A binder for this site has to cover exposed nonpolar side chains while making terms with the charged ones around them, which are costly to take out of water. The target is a glyoxalase/fosfomycin resistance/dioxygenase domain-containing protein from Bacillaceae, possibly just one domain of it, and the binder is a helical 75-residue minibinder. All structures and changes in binding described here are computed, not measured.

Target: MNILKVYTPVFIRNNQLEESIAFYEQLLGERSDLRFSYHEAGMEIATVSSILLVAGPEGSIAPVKEMKLALLVDSLNEWKEELVKKGATILSEPQEVPTGYNMFVRHPDGSLVEYIEWVNEKVAAINLIRDE

Starting binder: SQYTEEQLERIIRIVERQMDEIFRQMSELEEIAEQNGGEGAEEIARELRRLFREYRKLYRVLRRLKAMLRRVRNQ

Substitutions always refer to the binder. Each mutant is made from the best design so far, the incumbent, and compared with it.

The first mutant combines I14T and I22Q in helix 1, where I14 rests against target E121 and K122, and I22 against target H39. With these substitutions, the binder is predicted to grip the target worse. No reliable pose emerges. Both trade a nonpolar side chain for a polar one, which may weaken packing, but their effects cannot be separated.

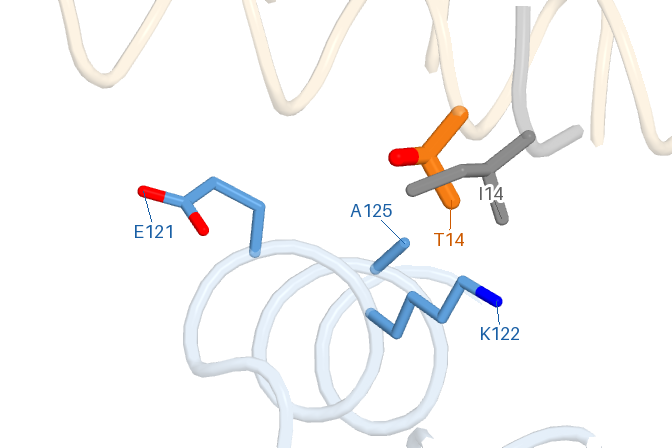
I14T beside target E121, K122 and A125, with the old side chain gray, the new one orange and target residues blue. Each close-up shows one of several predicted models, with close polar atoms joined by dashes; the text counts only contacts that most of the models share.

Y3F and Q7D come next. Y3, in a loop, lies on target A124, and Q7, in helix 1, grazes target E121. For binding, the pair is predicted to be harmful. The placement is uncertain, though an aspartate near E121 could be repelled, and the lost tyrosine hydroxyl may also matter.

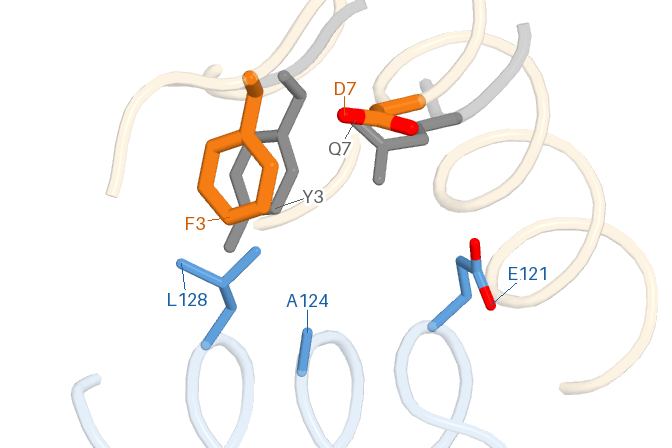
Y3F and Q7D with target E121, A124 and L128.

In helix 2, L58I alters a residue packed against target I129, while R64L replaces a salt-bridge partner of target E132. This mutant should bind less tightly than the incumbent. It has no dependable pose. Leucine cannot pair with a carboxylate, and beta-branched isoleucine suits a helix less well, so either could contribute.

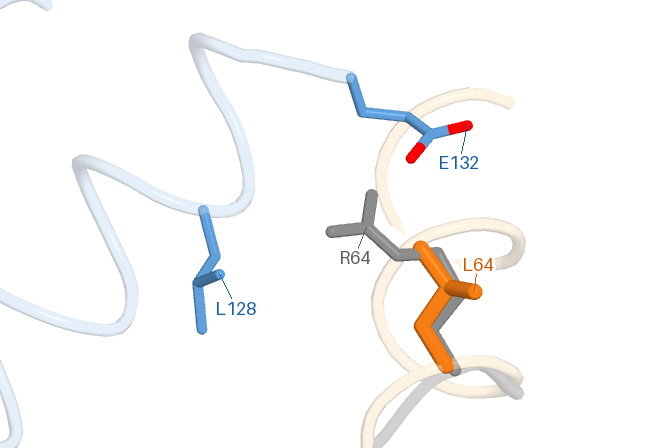
R64L, overlaid on the earlier pose, with target L128 and E132.

L58K changes the leucine against target I129 on its own. The computed result for binding is a gain, and this mutant becomes the incumbent. K58 still lies against I129, while binder I22 loses its contact with target H39. Lysine's methylenes may preserve the packing while its charge suits a glutamate-rich site, but the contacts do not explain the gain.

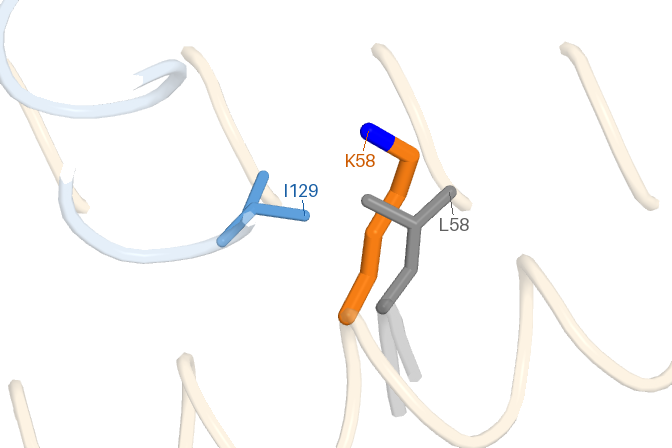
L58K with target I129.

K57Q replaces the neighboring lysine, which leans on target I129 and E132. Carrying it, the binder is expected to attach far less firmly. The model finds no convincing pose. Glutamine is fairly long but neutral, suggesting that positive charge near E132 matters here.

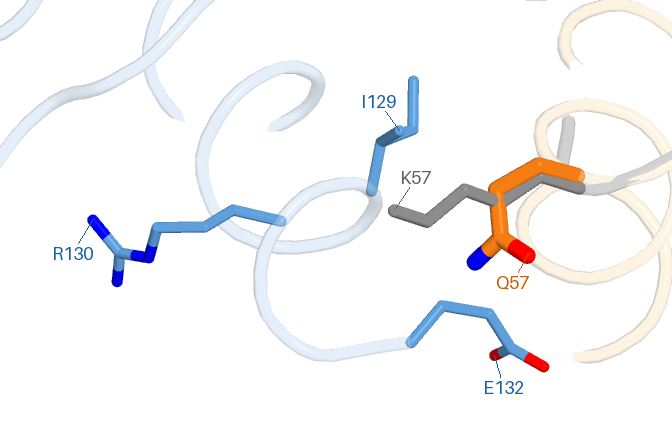
K57Q, overlaid on the earlier pose, with target I129, R130 and E132.

E54H and R60H change two helix 2 residues: E54 hydrogen-bonds to target H39, and R60 both packs and forms a salt bridge with target E132. The prediction is a large regression from the incumbent, with no trustworthy pose. Histidine is mostly neutral and may reproduce neither interaction.

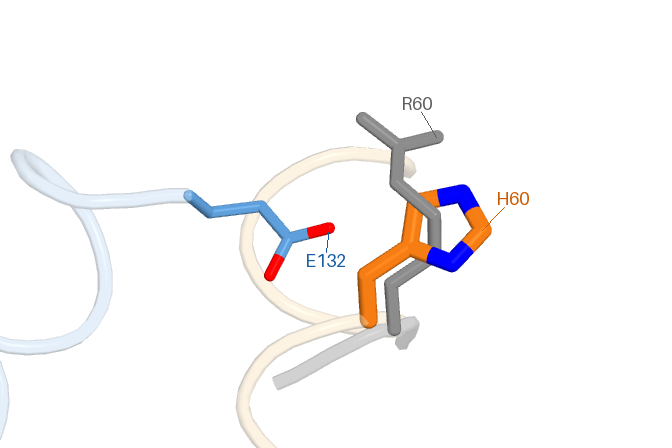
R60H, overlaid on the earlier pose, with target E132.

I14M, at the contact with target E121 and K122, is paired with R60N, at the bridge to target E132. With both, the modelled binder grips much worse, and its position is unresolved. Short, neutral asparagine cannot make the salt bridge, although a poor fit of methionine is also possible.

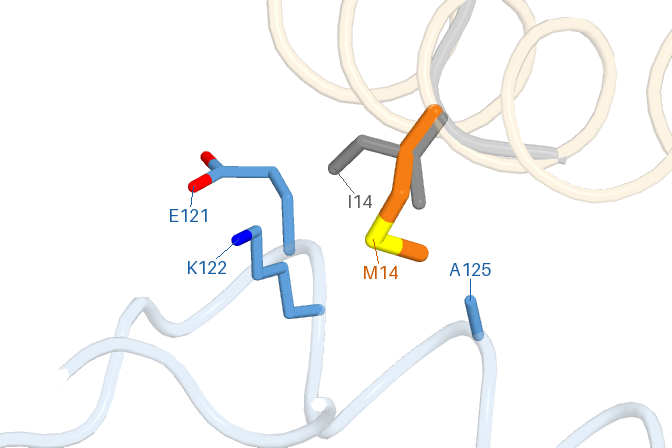
I14M, overlaid on the earlier pose, with target E121, K122 and A125.

R10Y replaces a helix 1 arginine that lies along target E121 and pairs with its charge. For binding, it is predicted to be very harmful. No clear pose results. Tyrosine offers packing surface but no charge, so the ion pair is probably what is missed.

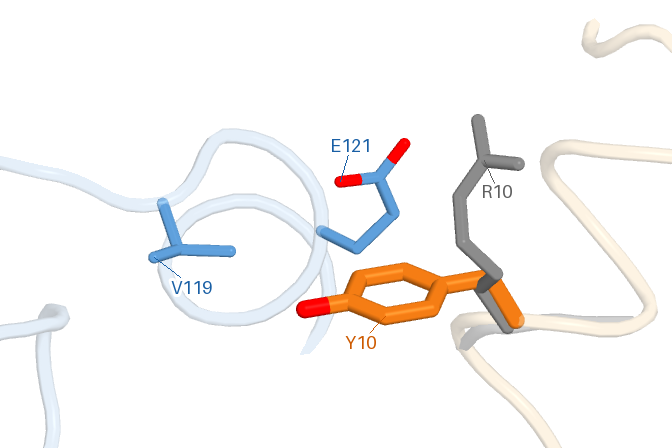
R10Y with target V119 and E121.

R50Q and K57L both fall in helix 2. In the incumbent, R50 hydrogen-bonds to target H39 and K57 contacts target I129 and E132. This mutant should bind less tightly, and it cannot be placed with confidence. Two positive charges go at once; the result fits a need for charge at 57 without isolating it.

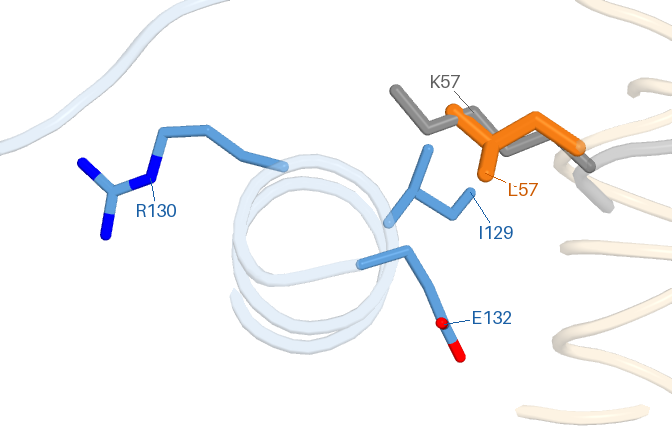
K57L with target I129, R130 and E132.

Q25M changes a helix 1 glutamine that touches target H39 in the starting design but has no stable contact in the incumbent. The computed result is a large gain in binding, and the substitution is kept alongside L58K. M25 settles against H39, probably because a flexible nonpolar chain covers the histidine ring at little cost in desolvation.

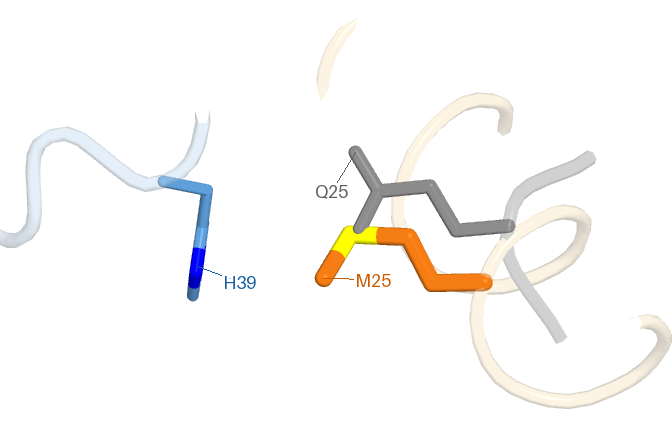
Q25M with target H39.

M25E replaces that methionine on target H39, together with R50Q, where the arginine now only brushes target H39 and E44. Carrying both, the binder is expected to attach much less firmly. E25 makes no lasting contact, and Q50 just grazes E44. Lost packing on H39 is a plausible cause, though R50Q may share the cost.

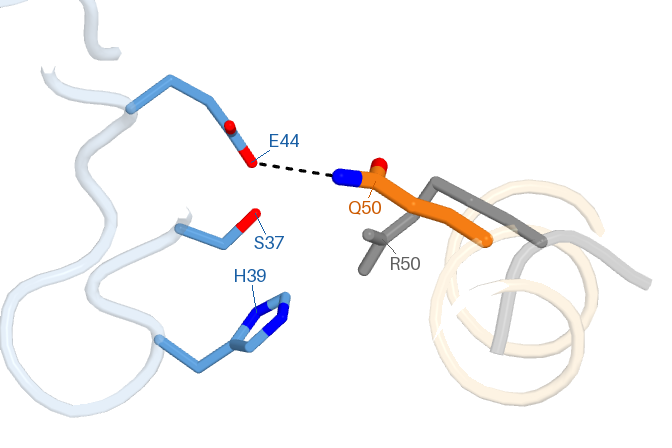
R50Q with target S37, H39 and E44.

K57R returns to the lysine against target I129 and E132. The prediction shows essentially no change from the incumbent, which stays. R57 hydrogen-bonds to the target backbone at I129 and R130 and still lies against E132. Given the losses with glutamine and leucine, a long cationic side chain seems to be what counts.

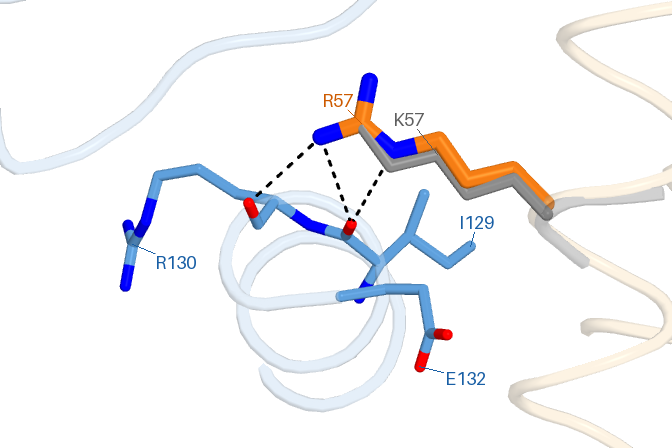
K57R with target I129, R130 and E132.

R60K and R64N alter both arginines that form salt bridges with target E132. With this pair, the binder is predicted to grip far worse. There is no reliable pose to inspect. Lysine keeps the charge and asparagine drops it, making position 64 the likelier cause.

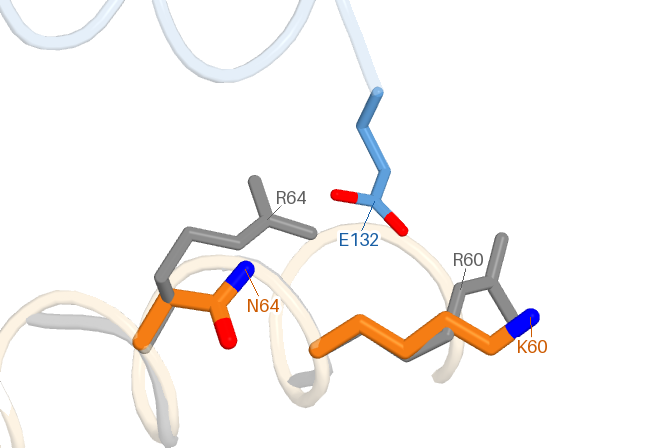
R60K and R64N, overlaid on the earlier pose, with target E132.

R60Y and V61Y put aromatic rings in place of an arginine bridged to target E132 and a valine nestled against target L128, I129 and E132. For predicted binding, the combination is very harmful, and the pose is uncertain. Tyrosine may crowd the valine's space, but the charge at 60 is lost too.

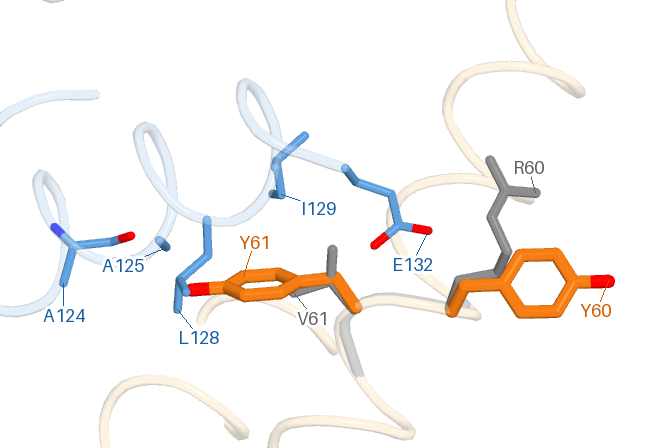
V61Y and R60Y, overlaid on the earlier pose, with target A124, A125, L128, I129 and E132.

R60K now alters the arginine paired with target E132 alone. This mutant should bind about as well as the incumbent and is not adopted. K60 rests against E132 without a defined salt bridge, so nearby positive charge may suffice. That points further toward R64N as the cause of the earlier pair's loss.

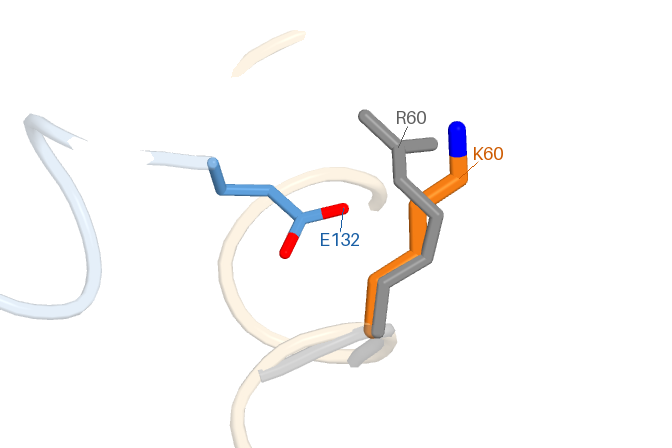
R60K with target E132.

Q18M and R24Y lie in helix 1, where Q18 scarcely reaches target I129 and R24 has no consistent target contact. The computed result is a large gain in binding, and both enter the incumbent. M18 packs against I129, whereas Y24 still makes no steady contact. Added nonpolar contact is the natural explanation, but neither substitution is tested alone.

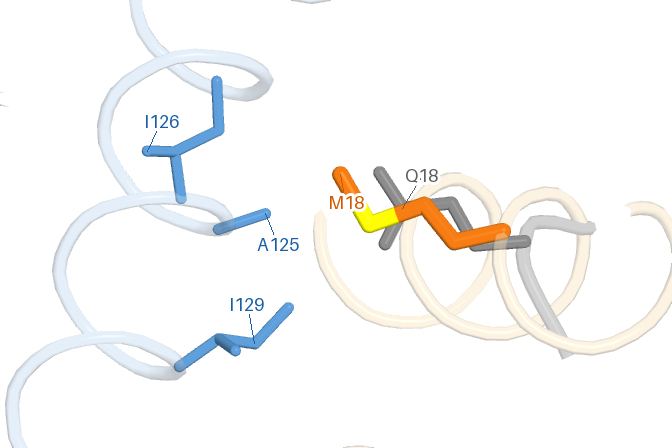
Q18M with target A125, I126 and I129.

R60V puts a small branched residue in place of the arginine bridged to target E132. Carrying it, the binder is expected to attach far less firmly. V60 still touches E132, but the salt bridge is gone. Since lysine also touches E132 and is tolerated, the missing charge is the likely reason, perhaps compounded by valine's low helix propensity.

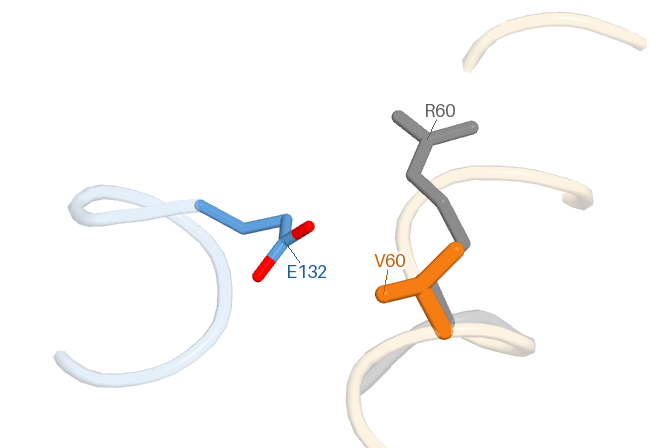
R60V with target E132.

R60K is tried again, in the incumbent bearing M18 and Y24, where R60 still pairs with target E132. Predicted binding is about unchanged, and arginine stays. K60 once more lies against E132, supporting the view that either cation serves.

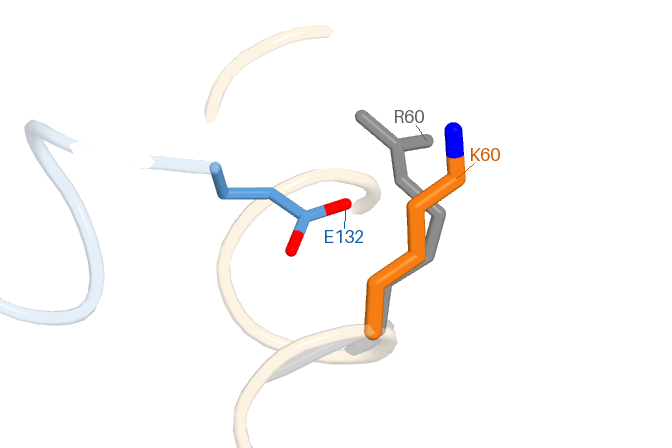
R60K with target E132.

I11M changes a helix 1 isoleucine seated on target E121, A124 and A125. With it, the modelled binder grips about the same, so I11 is retained. M11 keeps E121 and A124 but loses A125, while binder Q7 gains packing against E121. These small shifts may offset each other.

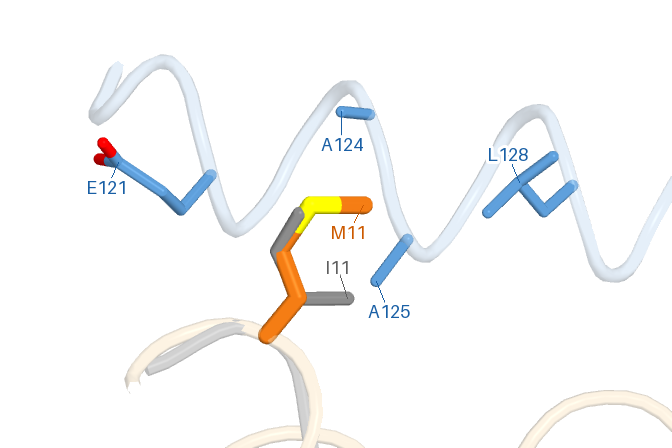
I11M with target E121, A124, A125 and L128.

The best design overall carries Q18M, R24Y, Q25M and L58K. It is predicted to bind far better than the starting design, and its interface is modelled with confidence.

Final binder: SQYTEEQLERIIRIVERMMDEIFYMMSELEEIAEQNGGEGAEEIARELRRLFREYRKKYRVLRRLKAMLRRVRNQ

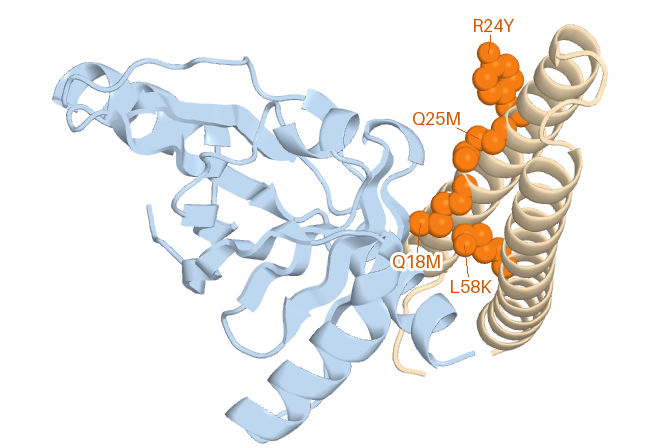
The final complex, with the target pale blue, the binder pale orange and side chains that differ from the start as orange spheres.

The predictions favor a binder that meets this target's glutamates with long, positively charged side chains. That means arginine at binder position 10 for target E121, and lysine or arginine at 57 and 60 for target E132. Binder R64 also pairs with E132 and appears worth keeping, while R17 bridges to target E96 but is untested.

They also favor flexible packing beside those charges: binder M25 on target H39, K58 on target I129, and M18 on I129 as well, though its benefit is seen only together with Y24. Binder position 11 accepts isoleucine or methionine. Binder Y3, I14, E54 and V61 complete the interface and are changed only in losing pairs, so keeping them is the cautious choice. The clearest thing to avoid is a neutral residue at 10, 57 or 60; on weaker evidence, the same goes for a neutral residue at 64, an acid at 7 or 25, and a bulky ring at 61.